# A nanobody against a Kaiserbacteria polysaccharide deacetylase

The target was a polysaccharide deacetylase from Candidatus Kaiserbacteria, possibly a single domain of it.

Target sequence: MNSKGNYPNPKNSIKMIGSGKPAHLFGGKIPVTFGATYGFRAYTDSQSLSSGEVGFYIDEYDQGGNWISGKWLGGFTNKNVIDKAYAFTPTLESVKSIALQVYMTASSRGHVFIDNIEFFSR

Starting nanobody, numbered sequentially along the chain: EVQLVESGGGLVQAGGSLRLFCAASGFTVSDYRVAWLRQAPGKRREWVALINWDGSTNYADSVKDRFTISRDNAKNTVSLQMNSLKPEDTAIYFCARADRHHYDLWGQGTQVTVSS

Computed backbone of the complex, before any changes:
Amino acid sequence: MNSKGNYPNPKNSIKMIGSGKPAHLFGGKIPVTFGATYGFRAYTDSQSLSSGEVGFYIDEYDQGGNWISGKWLGGFTNKNVIDKAYAFTPTLESVKSIALQVYMTASSRGHVFIDNIEFFSR
Amino acid sequence: EVQLVESGGGLVQAGGSLRLFCAASGFTVSDYRVAWLRQAPGKRREWVALINWDGSTNYADSVKDRFTISRDNAKNTVSLQMNSLKPEDTAIYFCARADRHHYDLWGQGTQVTVSS
């Protein structure tokens, strides 16, 4: 079973611009069950990234909505256009929701487009 | 120059309090996750508390309800208020900046010693 998360409009590009400090785009919280594996898919265009890295965290939250951790899923340091899926399994029983974060490192210069973000559950 | 400098450590009796400070230069603390970690003699460095970009916080179970991490954006500092101190809190305390998935900048640490 697949379900779509509460993320930016999937038909519009997200543009992440390097500025000499980290950049963030925070998605909405999605309820999760410990032991289940979740995924997301995104189209990423890093052809104008001249340095640094853009990639994805999963932020984990407890029952009260308190932040527990941010887990790095991976990113792009080179010029590419790729459609990629990522997998995530909550790391503790106390994790009751997760959210995707698009993260651009402080060292990043240029820009990256991210498009067609879809979130999946089993 | 990009750096973190800890201060405020010292000797305190059990049940007492200390406030640690982490001063950042060369970057803005609110752009990063910033954490306190500690290392007791003969033990691995362990995470203590973290403050996120939006000011949300999280704590290790062993310090929850006794320690408070906070951030002063005007002074560009992160602090750790430590109450009800126990001898097992004795350690070198480090502040660290996270970028991406790991800590990429560390202070030199400040010693906290809690006597019984």

Every structure and binding outcome here was computed, and none was measured.

## CDR3 and its partners in CDR1 and CDR2

Round 1 tried L50H+R100F. The binder's Leu50 lay against target Trp67, while its Arg100 formed a salt bridge with target Glu53, hydrogen-bonded through its backbone to Tyr57, and touched Trp72, Tyr103 and Thr105. The pair was predicted to bind far worse than the starting design. No reliable pose emerged, and either change could have been responsible.

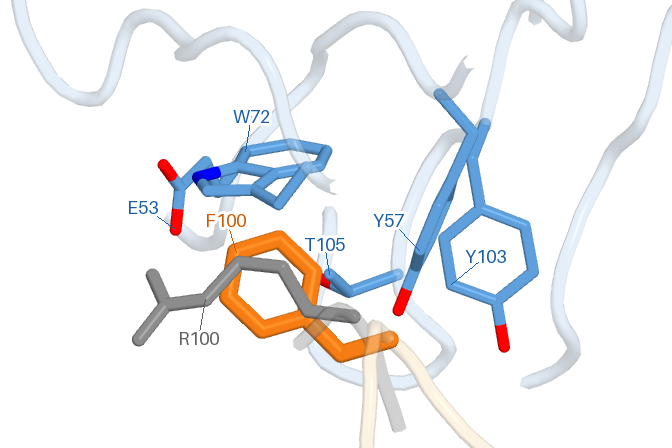
R100F near target Glu53, Tyr57, Trp72, Tyr103 and Thr105, with the old side chain gray, the new one orange and target residues blue. Here and below, any dashes link polar atoms that lie close in one sampled model; the discussion ignores those that don't recur across predictions.

Round 2 made R100G alone, removing the side chain that reached target Glu53, Trp72, Tyr103 and Thr105. This was predicted to boost binding and became the running best. The Gly100 backbone hydrogen-bonded to target Tyr57 and Tyr103, and binder Asp99 gained contacts with Thr105 and Ala106. Glycine probably let CDR3 settle more snugly, outweighing losses that included the Arg100 salt bridge and another between binder Arg33 and target Asp59.

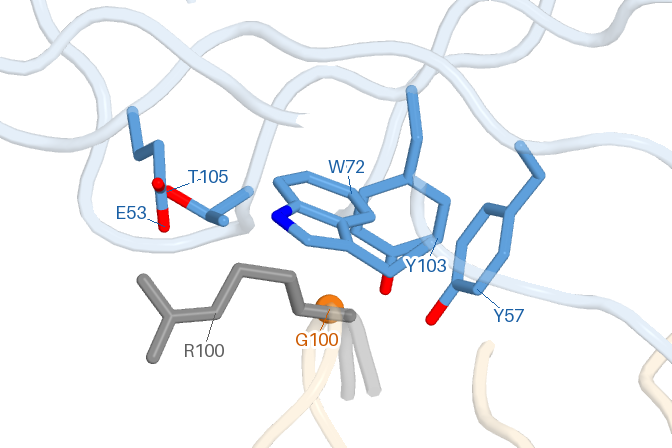
R100G with target Glu53, Tyr57, Trp72, Tyr103 and Thr105.

Round 3 added R33L+D99S to that design. Binder Arg33 rested on target Trp67; Asp99 hydrogen-bonded to Tyr103 and the Ala106 backbone, and pressed against Thr105 and Ala106. The calculation strongly disfavored the combination and gave no trustworthy pose. Serine may have been too short for those hydrogen bonds, but its effect could not be separated from the leucine's.

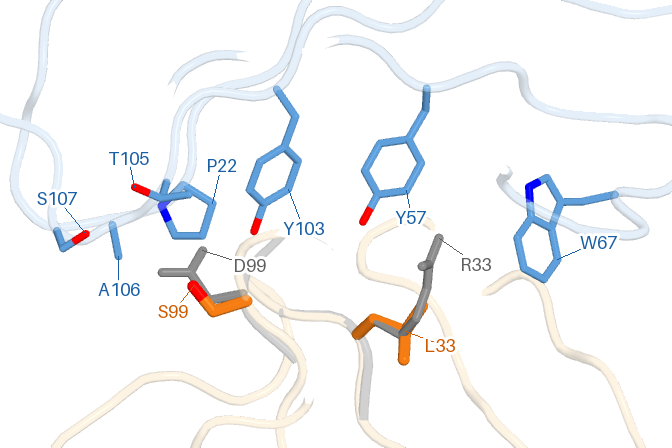
R33L+D99S laid onto the earlier design's pose, with target Tyr57, Trp67, Tyr103, Thr105 and Ala106.

## Around the target loops at Pro22 and Ala106

In round 4, Y32R replaced a CDR1 ring that sat against target Pro22 and Ala106. Predicted binding was greatly diminished, and the complex could not be placed with confidence. A flexible, charged arginine was probably a poor match for these small nonpolar residues.

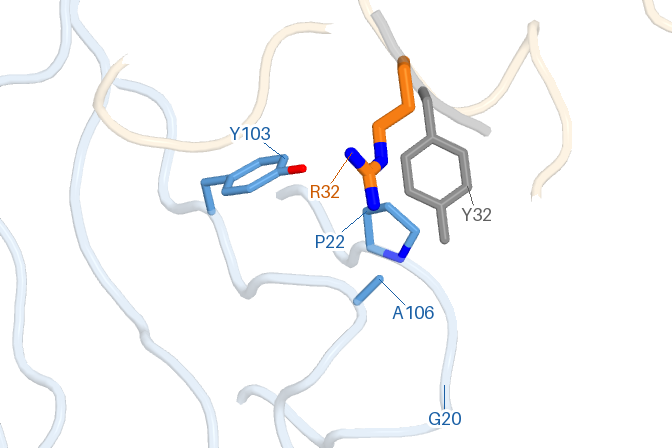
Y32R beside target Gly20, Pro22, Tyr103 and Ala106.

Round 5 tested D99G, deleting the side chain that bonded to target Tyr103 and the Ala106 backbone. The variant was predicted to bind much worse, with no dependable pose. Unlike its neighbor at position 100, this side chain seemed to be an anchor.

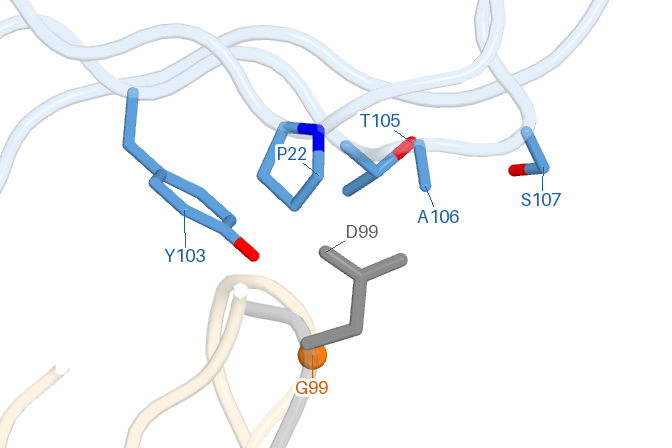
D99G among target Pro22, Tyr103, Thr105, Ala106 and Ser107.

Round 6 offered the same site between target Tyr103 and Ala106 a threonine, D99T. The calculation heavily disfavored it and left the pose uncertain. Polarity alone apparently did not suffice: a hydroxyl lacks the charge and the two accepting oxygens of a carboxylate.

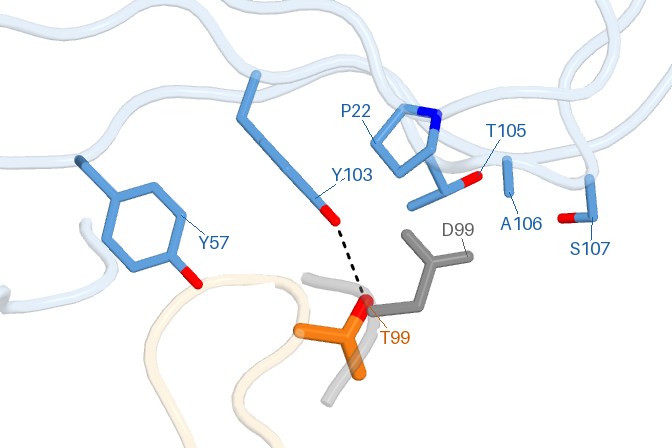
D99T with target Tyr57, Tyr103, Thr105 and Ala106.

Round 7 exchanged the ring on target Pro22 and Ala106 for a small hydrophobic group, Y32V. This was predicted to diminish binding sharply, and no convincing complex formed. Valine likely lacked the reach and flat face needed to cover both residues.

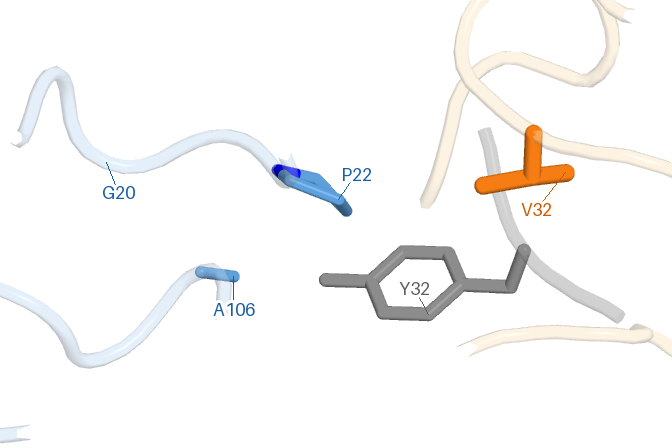
Y32V near target Gly20, Pro22 and Ala106.

Round 8 combined D31E+Y32H, where binder Asp31 touched target Lys21 and Tyr32 touched Pro22 and Ala106. The result was predicted to bind far worse and had no reliable pose. Histidine's smaller, more polar ring may have suited the patch poorly, although the glutamate could also have contributed.

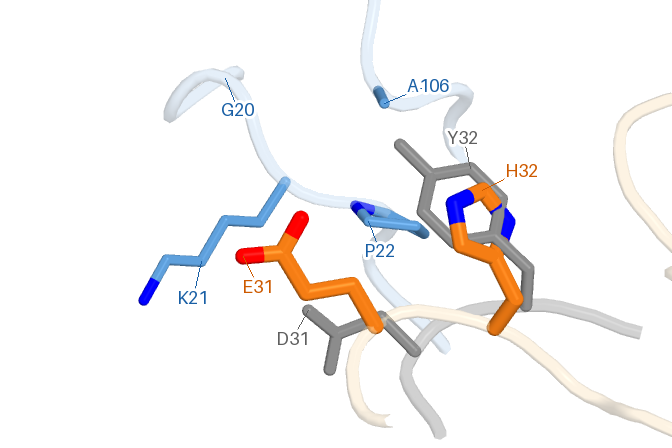
D31E+Y32H with target Gly20, Lys21, Pro22 and Ala106.

## The target's aromatic strands and the edge at Tyr103

Round 9 made W53R in CDR2, where the tryptophan lay across target His24, Phe26, Gln101 and Tyr103. It was strongly disfavored by the calculation, which found no credible pose. This largely aromatic surface presumably needed the broad, rigid indole, which arginine could not imitate.

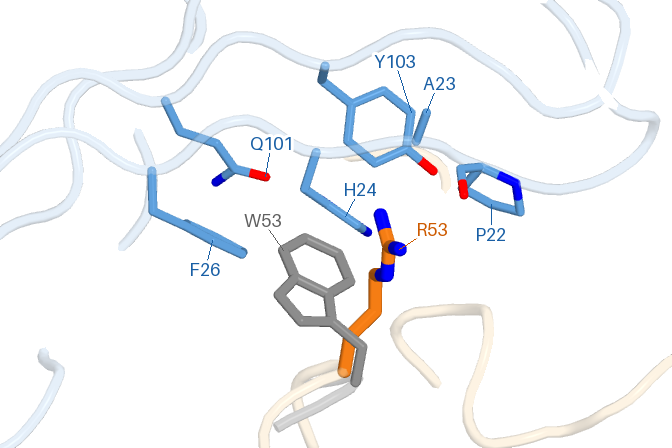
W53R laid onto the earlier design's pose, with target His24, Phe26, Gln101 and Tyr103.

In round 10, D99E lengthened the acid that contacted target Tyr103, Thr105 and Ala106. It was predicted to bind worse than the running best, though less drastically than the glycine or threonine variants. Glu99 kept the hydrogen bonds to Tyr103 and the Ala106 backbone. However, binder Gly100 lost its bond to Tyr103, and binder His101 lost one to target Glu53. The carboxylate seemed to preserve the anchor while the extra methylene displaced the rest of the loop.

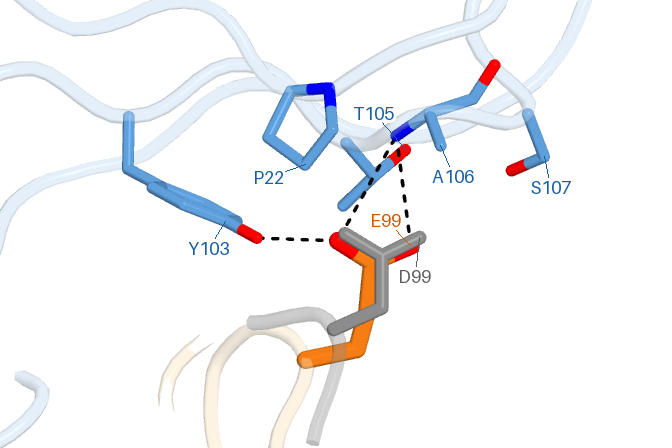
D99E beside target Pro22, Tyr103, Thr105, Ala106 and Ser107.

Round 11 tried Y32L+D99E, altering both the ring on target Pro22 and the acid bonded to Tyr103, each of which also touched Ala106. Predicted binding fell steeply, and no pose was dependable. Because D99E alone had cost less, the leucine probably added to the damage, perhaps by lacking a flat ring.

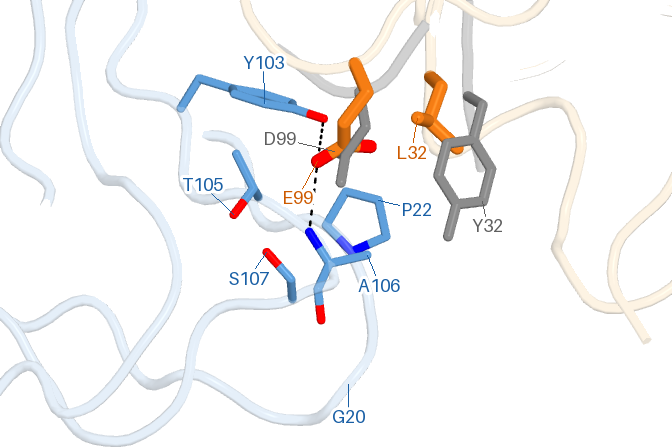
Y32L+D99E with target Pro22, Tyr103, Thr105 and Ala106.

Round 12, D99I, put a hydrophobic side chain where the aspartate bonded to target Tyr103 and Ala106. The calculation disfavored it by a wide margin and could not settle on a pose. Isoleucine's side chain cannot hydrogen-bond, so the result fitted the idea that this site needed a carboxylate.

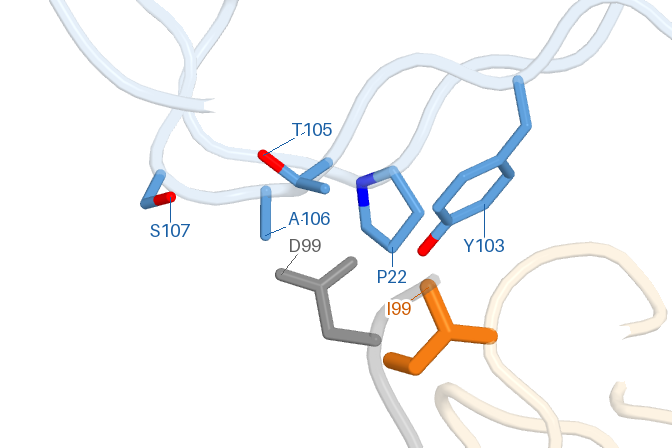
D99I among target Pro22, Tyr103, Thr105, Ala106 and Ser107.

## CDR2 on Trp67 and CDR1 on Pro22

Round 13 applied L50R to the leucine resting on target Trp67. The variant was predicted to bind much worse and yielded no trustworthy complex. Arginine can stack on tryptophan, but this spot seemed to prefer a compact nonpolar group, which would also fit the histidine tried in round 1.

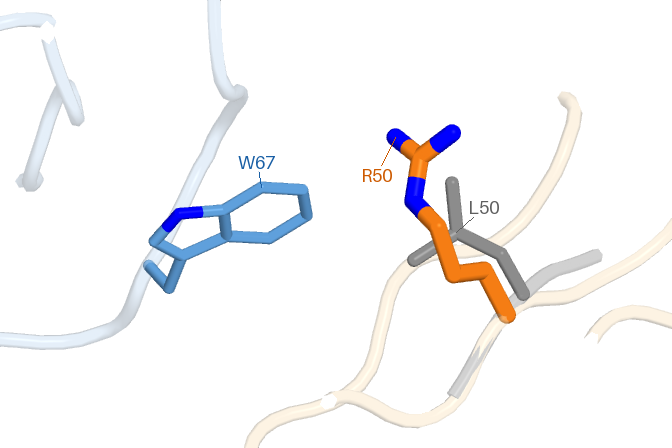
L50R next to target Trp67.

In round 14, S56Y enlarged another binder residue touching target Trp67. It was predicted to diminish binding severely, leaving the pose unresolved. There may have been too little room for a ring.

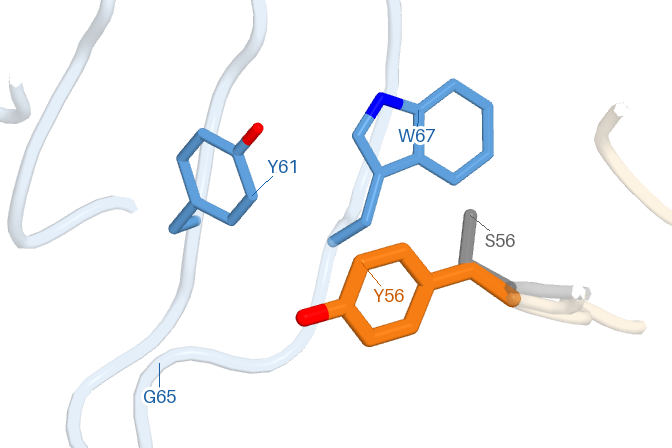
S56Y with target Tyr61, Gly65 and Trp67.

Round 15 made Y32F, removing only the hydroxyl from the ring on target Pro22 and Ala106. The calculation favored it, and it joined R100G in the running best. Phe32 touched the same residues, so the contacts did not explain the gain. Taken with the other variants at this position, it suggested that the six-membered aromatic ring mattered and that a polar tip was unhelpful.

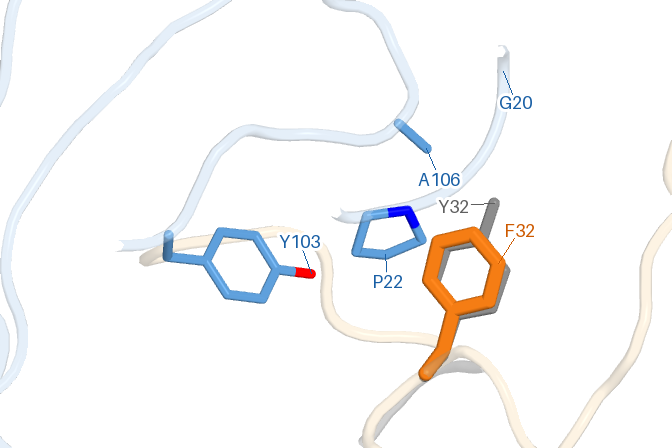
Y32F beside target Gly20, Pro22, Tyr103 and Ala106.

Round 16 introduced N52L+N58I. Both asparagines lay against target Trp67, and Asn58 also hydrogen-bonded to the Ile68 backbone. The pair was predicted to bind far worse than the running best. Both new side chains still touched Trp67, and Ile58 touched Ile68, but the hydrogen bond was gone and binder Arg33 left Trp67. Nonpolar contact may not have repaid the lost bond, though neither change was tested alone.

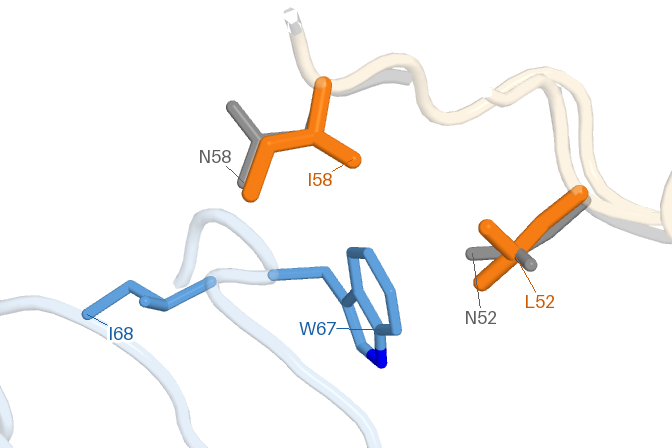
N52L+N58I with target Trp67 and Ile68.

Round 17 paired D31W+T57N. Binder Asp31 contacted target Lys21, whereas binder Thr57 only grazed Trp67. Together they were predicted to boost binding, and both were kept. Trp31 lay against Lys21 and Pro22, Asn57 remained peripheral, and binder Arg33 shifted from Trp67 to pack against target Tyr57. An indole covering the proline and the lysine's hydrocarbon stem was a plausible reason, but the gain belonged to the pair.

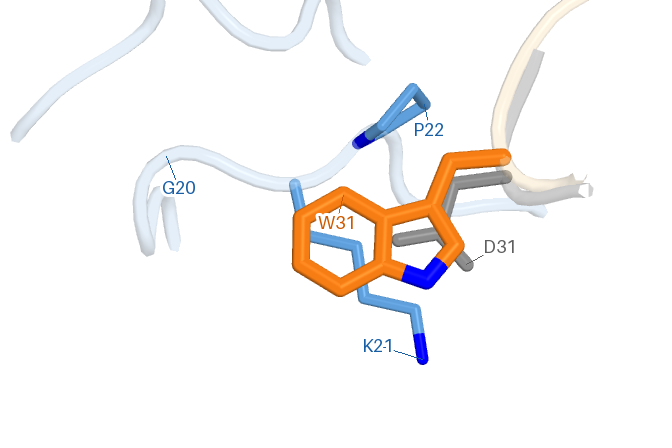
D31W near target Gly20, Lys21 and Pro22.

## The whole interface

The best design carried D31W+Y32F+T57N+R100G. It was predicted to bind far better than the start, with a confidently modelled interface.

Final sequence: EVQLVESGGGLVQAGGSLRLFCAASGFTVSWFRVAWLRQAPGKRREWVALINWDGSNNYADSVKDRFTISRDNAKNTVSLQMNSLKPEDTAIYFCARADGHHYDLWGQGTQVTVSS

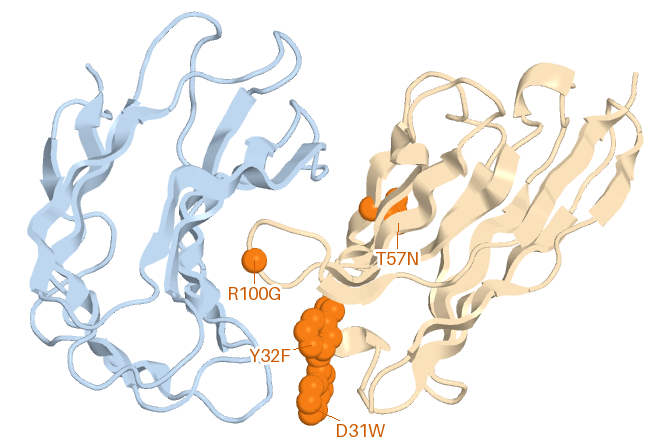
The final complex, with the target pale blue, the binder pale orange and the side chains that differ from the start as orange spheres.

The predictions favored aromatic binder residues on the target's rings: Trp53 across His24, Phe26, Gln101 and Tyr103, and Phe32 on Pro22 and Ala106. Trp31 on Lys21 and Pro22 fitted that pattern, though it was only tested alongside Asn57.

In CDR3, they favored a short acid followed by no side chain at all. Asp99 bonded to target Tyr103 and the Ala106 backbone, Gly100 bonded through its backbone to Tyr57, and His101 lay on Trp72. Nearby, binder Arg33 packed against and hydrogen-bonded to target Tyr57.

Around target Trp67, they favored the original compact residues: nonpolar Leu50, small Ser56 and, judged as a pair, Asn52 and Asn58, the latter bonding to the Ile68 backbone.

The changes to avoid, by these calculations, were arginine at binder positions 32, 50 or 53, aliphatic side chains at 32, neutral or longer residues at 99, a bulky ring at 56, and making 52 and 58 hydrophobic together.